Mutational analysis of a minibinder against 3-methyl-2-oxobutanoate hydroxymethyltransferase

The starting design is a 65-residue minibinder that lays its third and fourth helices against 3-methyl-2-oxobutanoate hydroxymethyltransferase from Gammaproteobacteria. All structures and outcomes here are computed predictions, not measurements, and real binding may differ.

Target sequence: MNDRVNEILEKRKKFPNNPGMKINLYYDYEYISLASSLRKNSIENIESVMVGDSYFMTHMGLPSTRLNKELTNEAINILPSLIKEVRVAIDSNEIENVSPPLLMADIPDGISSSELLKIVNEYLKNGADIIKIEAETISDLWPLKEIDISPKYWAVHIGYTPQKNDNRVYGGSVEEIKELENVLDVAANLGARFVILERLTEIANSVLTEIAVKKNVVPYSIFSGRAFLGGQSLNIWDAVVKAEKESIFFPPTATIDRSDVKDKYNNLLIEDCITKLIGLCKANVFPPSPRNPVSVDEFLSIIKEYSL

Starting binder sequence: DLEEVIEELEELGLKEVEEMMDYIDEKLPDPKVLFVVEIARRNVDPDDDPEMIDAIMEALDELAK

A model of the two together, with the target as the first chain:
Amino acid sequence: MNDRVNEILEKRKKFPNNPGMKINLYYDYEYISLASSLRKNSIENIESVMVGDSYFMTHMGLPSTRLNKELTNEAINILPSLIKEVRVAIDSNEIENVSPPLLMADIPDGISSSELLKIVNEYLKNGADIIKIEAETISDLWPLKEIDISPKYWAVHIGYTPQKNDNRVYGGSVEEIKELENVLDVAANLGARFVILERLTEIANSVLTEIAVKKNVVPYSIFSGRAFLGGQSLNIWDAVVKAEKESIFFPPTATIDRSDVKDKYNNLLIEDCITKLIGLCKANVFPPSPRNPVSVDEFLSIIKEYSL
Amino acid sequence: DLEEVIEELEELGLKEVEEMMDYIDEKLPDPKVLFVVEIARRNVDPDDDPEMIDAIMEALDELAK
Repeated sequence: MNDRVNEILEKRKKFPNNPGMKINLYYDYEYISLASSLRKNSIENIESVMVGDSYFMTHMGLPSTRLNKELTNEAINILPSLIKEVRVAIDSNEIENVSPPLLMADIPDGISSSELLKIVNEYLKNGADIIKIEAETISDLWPLKEIDISPKYWAVHIGYTPQKNDNRVYGGSVEEIKELENVLDVAANLGARFVILERLTEIANSVLTEIAVKKNVVPYSIFSGRAFLGGQSLNIWDAVVKAEKESIFFPPTATIDRSDVKDKYNNLLIEDCITKLIGLCKANVFPPSPRNPVSVDEFLSIIKEYSL
Repeated sequence: DLEEVIEELEELGLKEVEEMMDYIDEKLPDPKVLFVVEIARRNVDPDDDPEMIDAIMEALDELAK
């Protein structure tokens, strides 16, 4: 049986200098431009694309994905059609011997347990391969145990989540890393095959990435630096198109030079932008790491505990 | 082997993190070792070179076990 997670992890092990990429989509025309790129080219290292409530940050100018009830209802109405458009684009342009990217759908913030089954069903019906949930604690993993529907893959987002009302960096001590590891361990035992690691110290990111890979779980990092065998979760539009404005959600330095990837009418050449971005990621110069020093004592305690 | 590199670094008295990284990369092109050393450089105060070098040497010692 050809398991896409096993395929991804084997490829990362064979080419450990090539980060795996998850591309976050924020706009309708992003979906069209991405679909056109997928139709024209096999783009190495793009393992998955995500459709999710990040849409509202770019359209509404919100500093986080935390939604009120009105925005939650709008997400419920809009996201299924966006998922279907991306699915159609992926399926319309198969390339022989190239695995297409997996399609991840993000559960909107503020969804009740009574609505969750309906929403997951709708996302799967419209072509999602991966359903992503956020988990601060083990109790947040309840959908993996209780929902009477099995998506092909579950993804769990740990570390910083929209439910938290702080802006801290996670994993600055052995104790903090053990808390994150416990959520990851339980999620993996419940069948999660993907994990998103957000706003971790670089050392915590490396520890949890190694643990995920050993548990046959695909890790993606956001604002946590690069890890051996790790992946990157990237907002391609912020890195390429919208970085002309400051964003409180993403670091202002998470952009690329776009001067050489425009046509004669000053429009972005999306395929060239993606190709350039992949090259910068391979060269380990993108995205920049959020620097967050830990004490020498804590760093050594983490190294000793985890034998990195 | 890693213990030989550690001994050579100590004998050379290398004080500059960039020189240490270059020496390690030349002698030990193991990407996991390089990731750990790079993490030490970034996770310890970058303006305190003696503590940075100590952290890197301790990380190399732990990896040699």

Below, residues numbered above 200 belong to the target and all others to the binder. On helix 3, I39, A40 and N43 gather around the target's F299, while F35 rests on the loop from R226 to F228. K32 and R42 form salt bridges with E210 and E202, respectively. Helix 4 follows the target helix running from V296 to K304. Each step mutates the reference, meaning the best design so far.

1. I39N, A40Y and E62A alter two neighbours of F299, of which I39 also touches I203, and a glutamate lying against I303 and K304. The variant scores below the starting design and is dropped. It cannot be placed reliably on the target, possibly because a polar residue at 39 or a large ring at 40 suits this hydrophobic patch poorly.

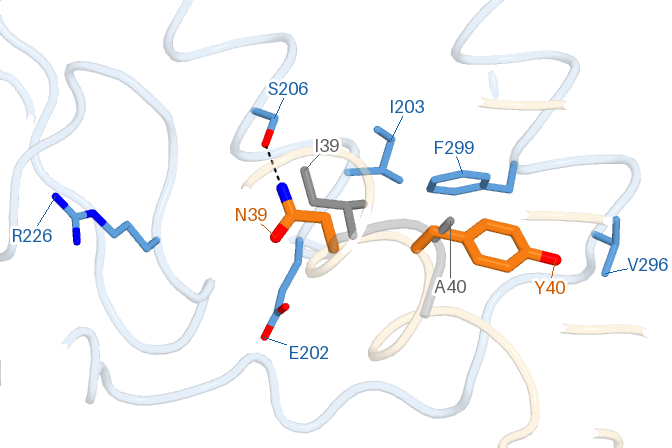
I39N and A40Y near target I203 and F299, with old side chains gray, new ones orange and target residues blue. These views use one predicted model apiece and draw its polar contacts as dashes; the discussion ignores those that don't recur across predictions.

2. A40G removes a methyl group from beside F299, and R42M replaces the salt-bridge partner of E202. Predicted binding is essentially unchanged, so the reference stays. G40 only grazes F299, but A59 now meets that ring, and M42 still lies against E202. The salt bridge appears dispensable in this setting.

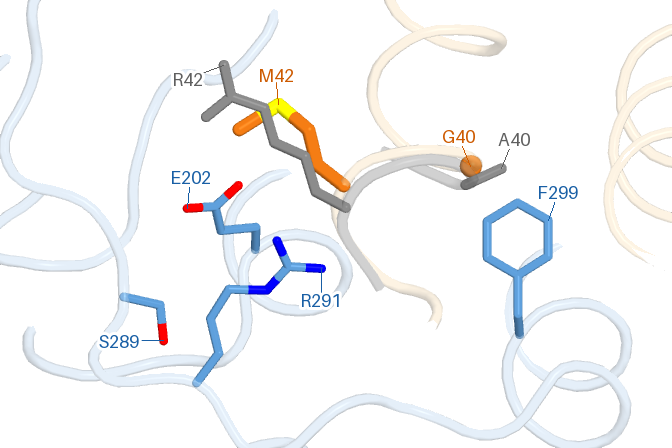
R42M and A40G with target E202, R291 and F299.

3. F35M changes the ring resting on R226, A227 and F228, while A55R enlarges a helix 4 contact with F299. The result is a predicted loss, and neither is kept. With no dependable arrangement of the complex, the lost ring and the bulky new charge are both plausible causes.

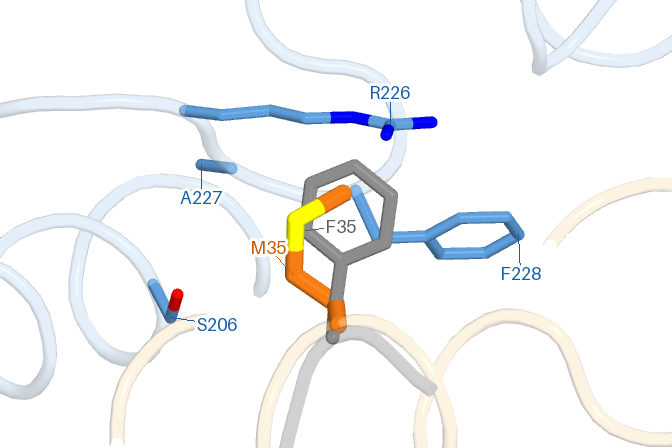
F35M beside target R226, A227 and F228.

4. F35H puts a polar ring against the same loop, and A40L extends the side chain facing F299. The pair is predicted to strengthen binding and becomes the reference. H35 keeps the loop contacts and adds hydrogen bonds to the backbone of R226 and F228, while L40 stays on F299. Elsewhere, V36 reaches F299, L63 reaches L308 and N43 hydrogen-bonds to E202. Histidine probably suits exposed backbone because it can both pack and bond, though its share cannot be separated from leucine's.

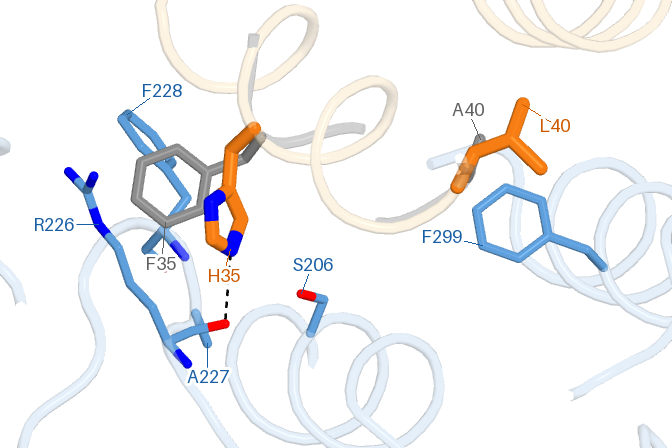
F35H and A40L with target R226, F228 and F299.

5. P31A alone replaces a helix 3 proline that leans on F228. The variant scores far below the reference, and proline stays. No reliable binding mode emerges, which suggests that the rigid ring matters for covering F228, shaping the start of the helix, or both.

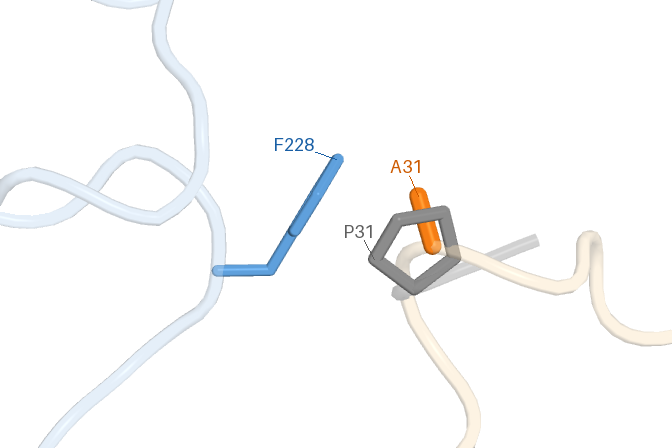
P31A next to target F228.

6. K32N replaces a lysine that pairs with E210 and touches F228 and L308, and I39D puts a charge where isoleucine meets E202, I203 and F299. This design is predicted to bind worse and is set aside. N32 bonds to the backbone of L308, but the salt bridge is gone. D39 bonds to S206 yet sits close to E202, which loses its hydrogen bond with N43. Repulsion between the acids and the missing ion pair may outweigh the new bonds.

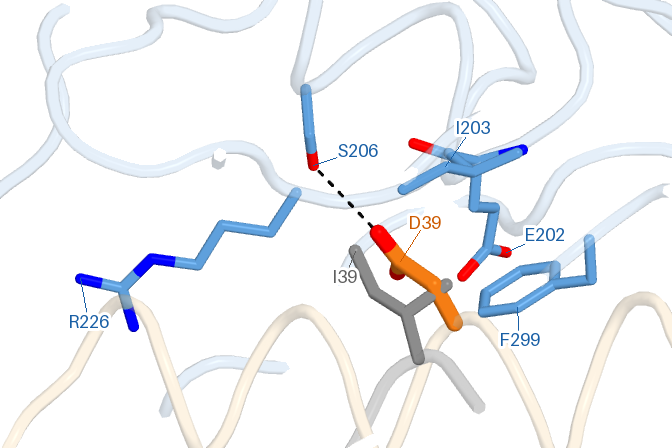
I39D among target E202, I203, S206 and F299.

7. I39Y and L40F introduce aromatic rings at two positions touching F299, and A55G trims a residue now resting on V296. A large predicted loss follows, leaving the reference in place. The binder's position is uncertain; the rings may crowd the interface, and glycine may loosen helix 4.

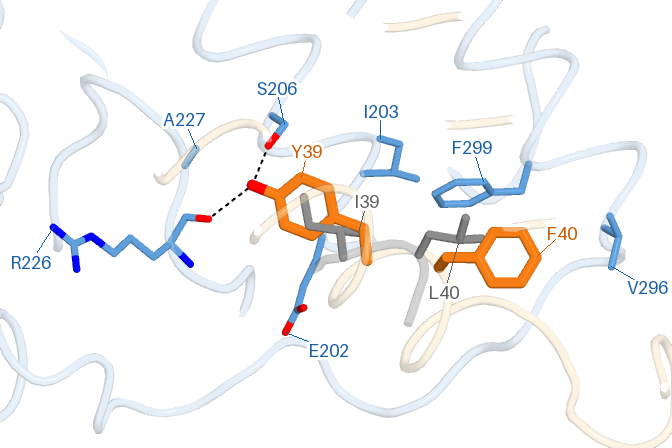
I39Y and L40F near target I203, V296 and F299.

8. I39E and L40T make the same two F299 contacts more polar, while E62W changes a neighbour of K304. Together they are predicted to weaken binding greatly and are discarded. There is no trustworthy complex to inspect, but an acid near E202 and poorer hydrophobic cover for F299 are likely liabilities.

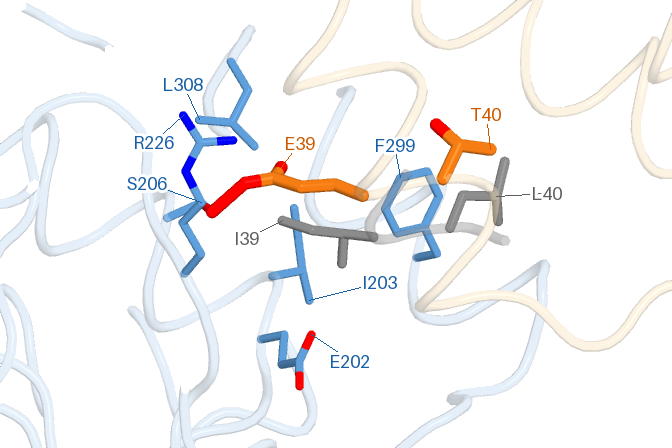
I39E and L40T with target E202, I203 and F299.

9. K32S shortens the partner of E210, L40Y enlarges a contact with F299, and L63Y replaces a leucine lying on I303 and L308. The combination scores far below the reference and is not retained. Its contacts cannot be assigned with confidence. Tyrosine at 40 also features in the loss at step 1, though neither step isolates it.

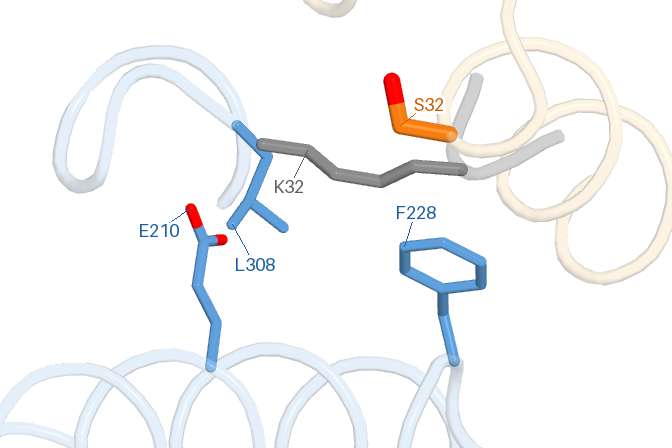
K32S beside target E210, F228 and L308.

10. L40V, R42A and A55P change residues that meet F299, E202 and V296, respectively. The predicted loss is large, so the reference stands. The binder finds no well-defined placement. Proline within helix 4 is a reasonable suspect because it interrupts backbone hydrogen bonding, although the two shortened side chains may contribute.

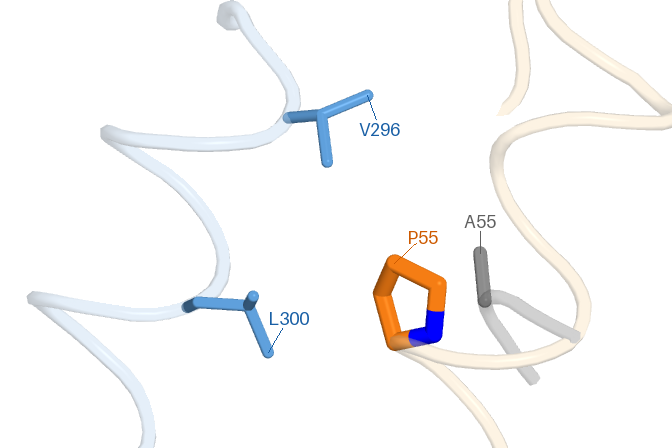
A55P near target V296 and L300.

11. N43E alone alters a residue that hydrogen-bonds to E202 and pairs its backbone with that of V294. The variant is predicted to bind better and is adopted as the reference. E43 preserves the backbone pairing, lies against T201, E202 and V294, and bonds to the backbone of E202 and I203. These last two residues begin a target helix, where free amide groups can welcome a carboxylate. Such capping probably explains why an acid is favored here despite the nearby E202.

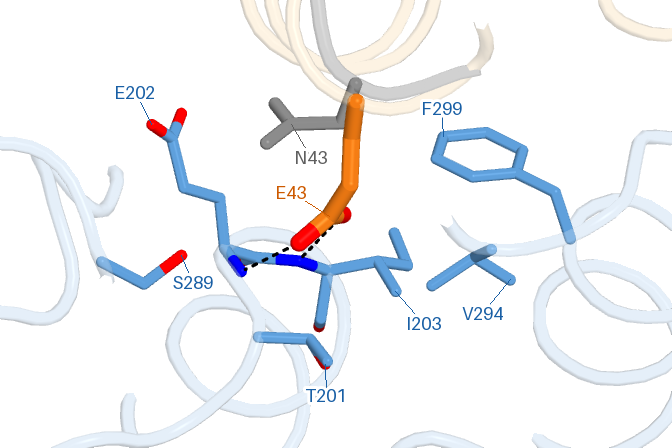
N43E with target T201, E202, I203 and V294.

12. V36F enlarges a contact with F299 and I303, E43Y replaces the new glutamate, and V44M lengthens a loop residue touching V296 and F299. The variant scores far below the reference and is dropped. F36 leaves F299 for I203, S206 and L308 while keeping I303, and M44 retains only V296. Y43 touches E202 without the former backbone bonds. Those losses seem to outweigh additions such as a bond from H35 to S206.

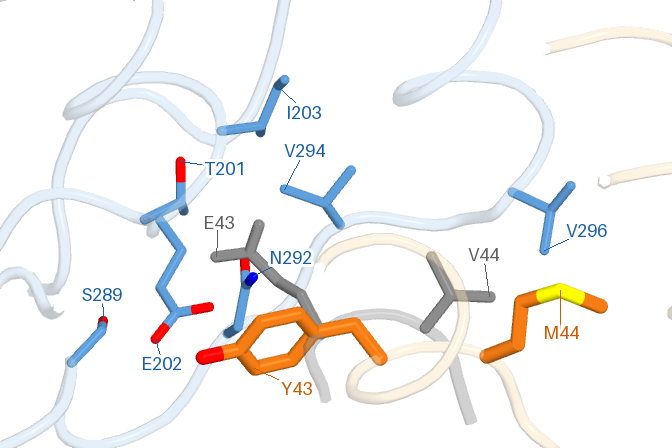
E43Y and V44M near target E202, V294 and V296.

13. On helix 4, E58R reverses a charge beside L300, A59L enlarges a residue that only brushes L300 and I303, and L63M changes a contact with I303 and L308. The outcome is a predicted gain, and all three are carried forward. R58 keeps L300 and forms a salt bridge with D297, while L59 nestles among F299, L300 and I303. These additions probably compensate for M63 making little contact and for K32 losing its packing against F228 and a hydrogen bond to the L308 backbone.

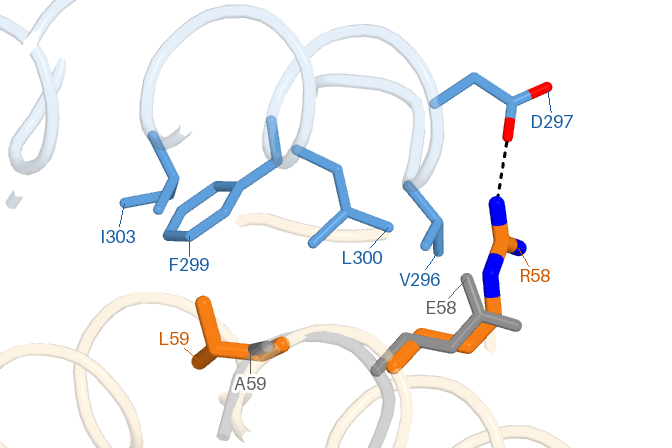
A59L and E58R with target D297, F299, L300 and I303.

14. R42W replaces an arginine bonded to E202 and R291, E43Y replaces the apparent helix cap, and E62D shortens a contact with I303 and K304. The design is predicted to bind much worse, and none is kept. W42 touches E202 and P288 without a salt bridge. Y43 retains the E202 backbone bond but loses those to I203 and V294, and D62 scarcely reaches the target. V44 also loses its packing and D45 its salt bridge with R291, suggesting that the rings displace the adjoining binder loop.

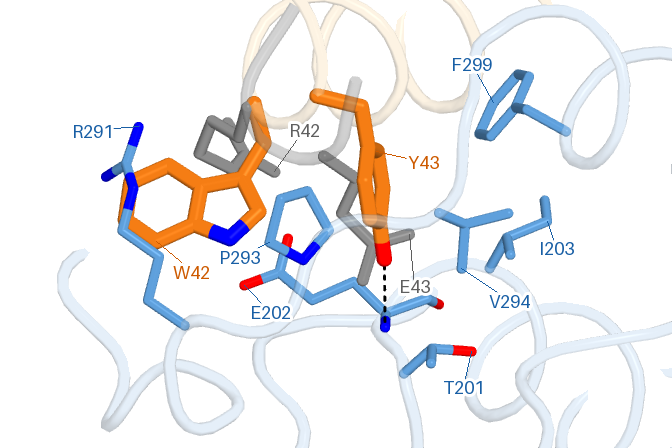
E43Y and R42W among target E202, R291, P293 and V294.

15. K32W removes the partner of E210, P46M changes a loop residue skimming V296, and E62I replaces the glutamate against I303 and K304. The variant scores about level with the reference, which is retained. W32 contacts S206, F228 and L308, I62 adds L300, and M46 remains marginal. The extra packing may simply offset the lost salt bridge and the lost bond from H35 to R226.

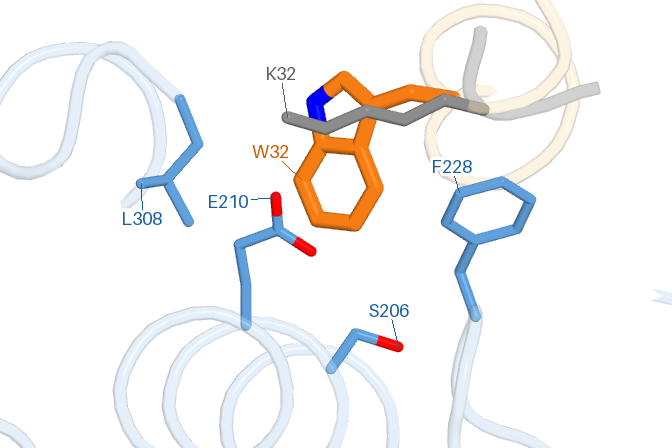
K32W beside target S206, E210, F228 and L308.

16. L40W alone enlarges the leucine resting on F299. It is predicted to weaken binding sharply, so leucine stays. W40 spreads across V296, F299 and L300, while A55 leaves V296 and D45 trades its salt bridge with R291 for a backbone bond to V294. The contacts do not readily explain so large a loss, but the indole may force the binder into a poorer fit.

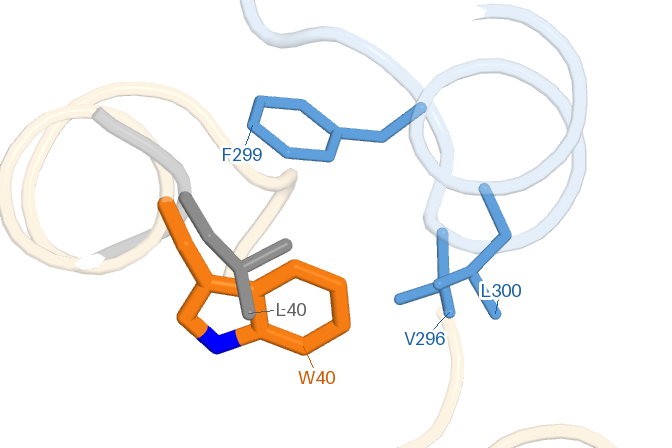
L40W against target V296, F299 and L300.

The best design overall comes from step 13 and carries F35H, A40L, N43E, E58R, A59L and L63M. It scores far above the start, and its interface is predicted with confidence.

Final binder sequence: DLEEVIEELEELGLKEVEEMMDYIDEKLPDPKVLHVVEILRREVDPDDDPEMIDAIMRLLDEMAK

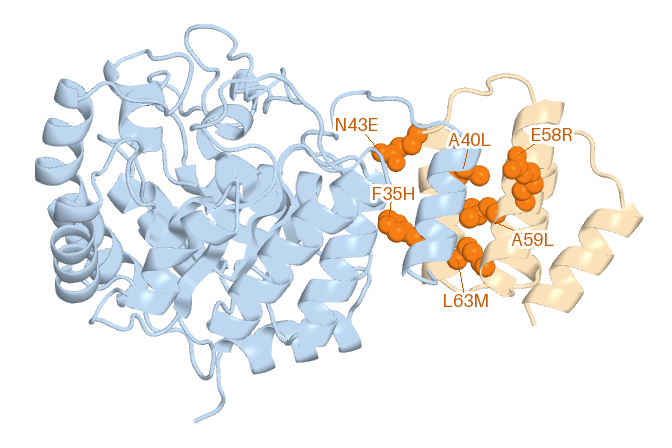
The final complex, with the target pale blue, the binder pale orange and side chains that differ from the start as orange spheres.

Against this target, the predictions favor an aliphatic centre around F299, supplied by V36, I39, L40, V44 and L59. At its edges they favor polar groups that engage the target backbone: histidine at 35 for the R226 to F228 loop, and glutamate at 43 for the helix beginning at E202. Proline is preferred to alanine at 31, against F228. The evidence is most direct for P31, E43 and the size limit at 40, each tested alone. Complementary charges at 32, 42, 45 and 58 complete the rim, although those at 32 and 42 appear replaceable. The predictions disfavor tryptophan at 40 and, on the less certain evidence of combined mutations, other aromatics there, polar or acidic residues at 39, tyrosine at 43, and arginine, glycine or proline in place of A55.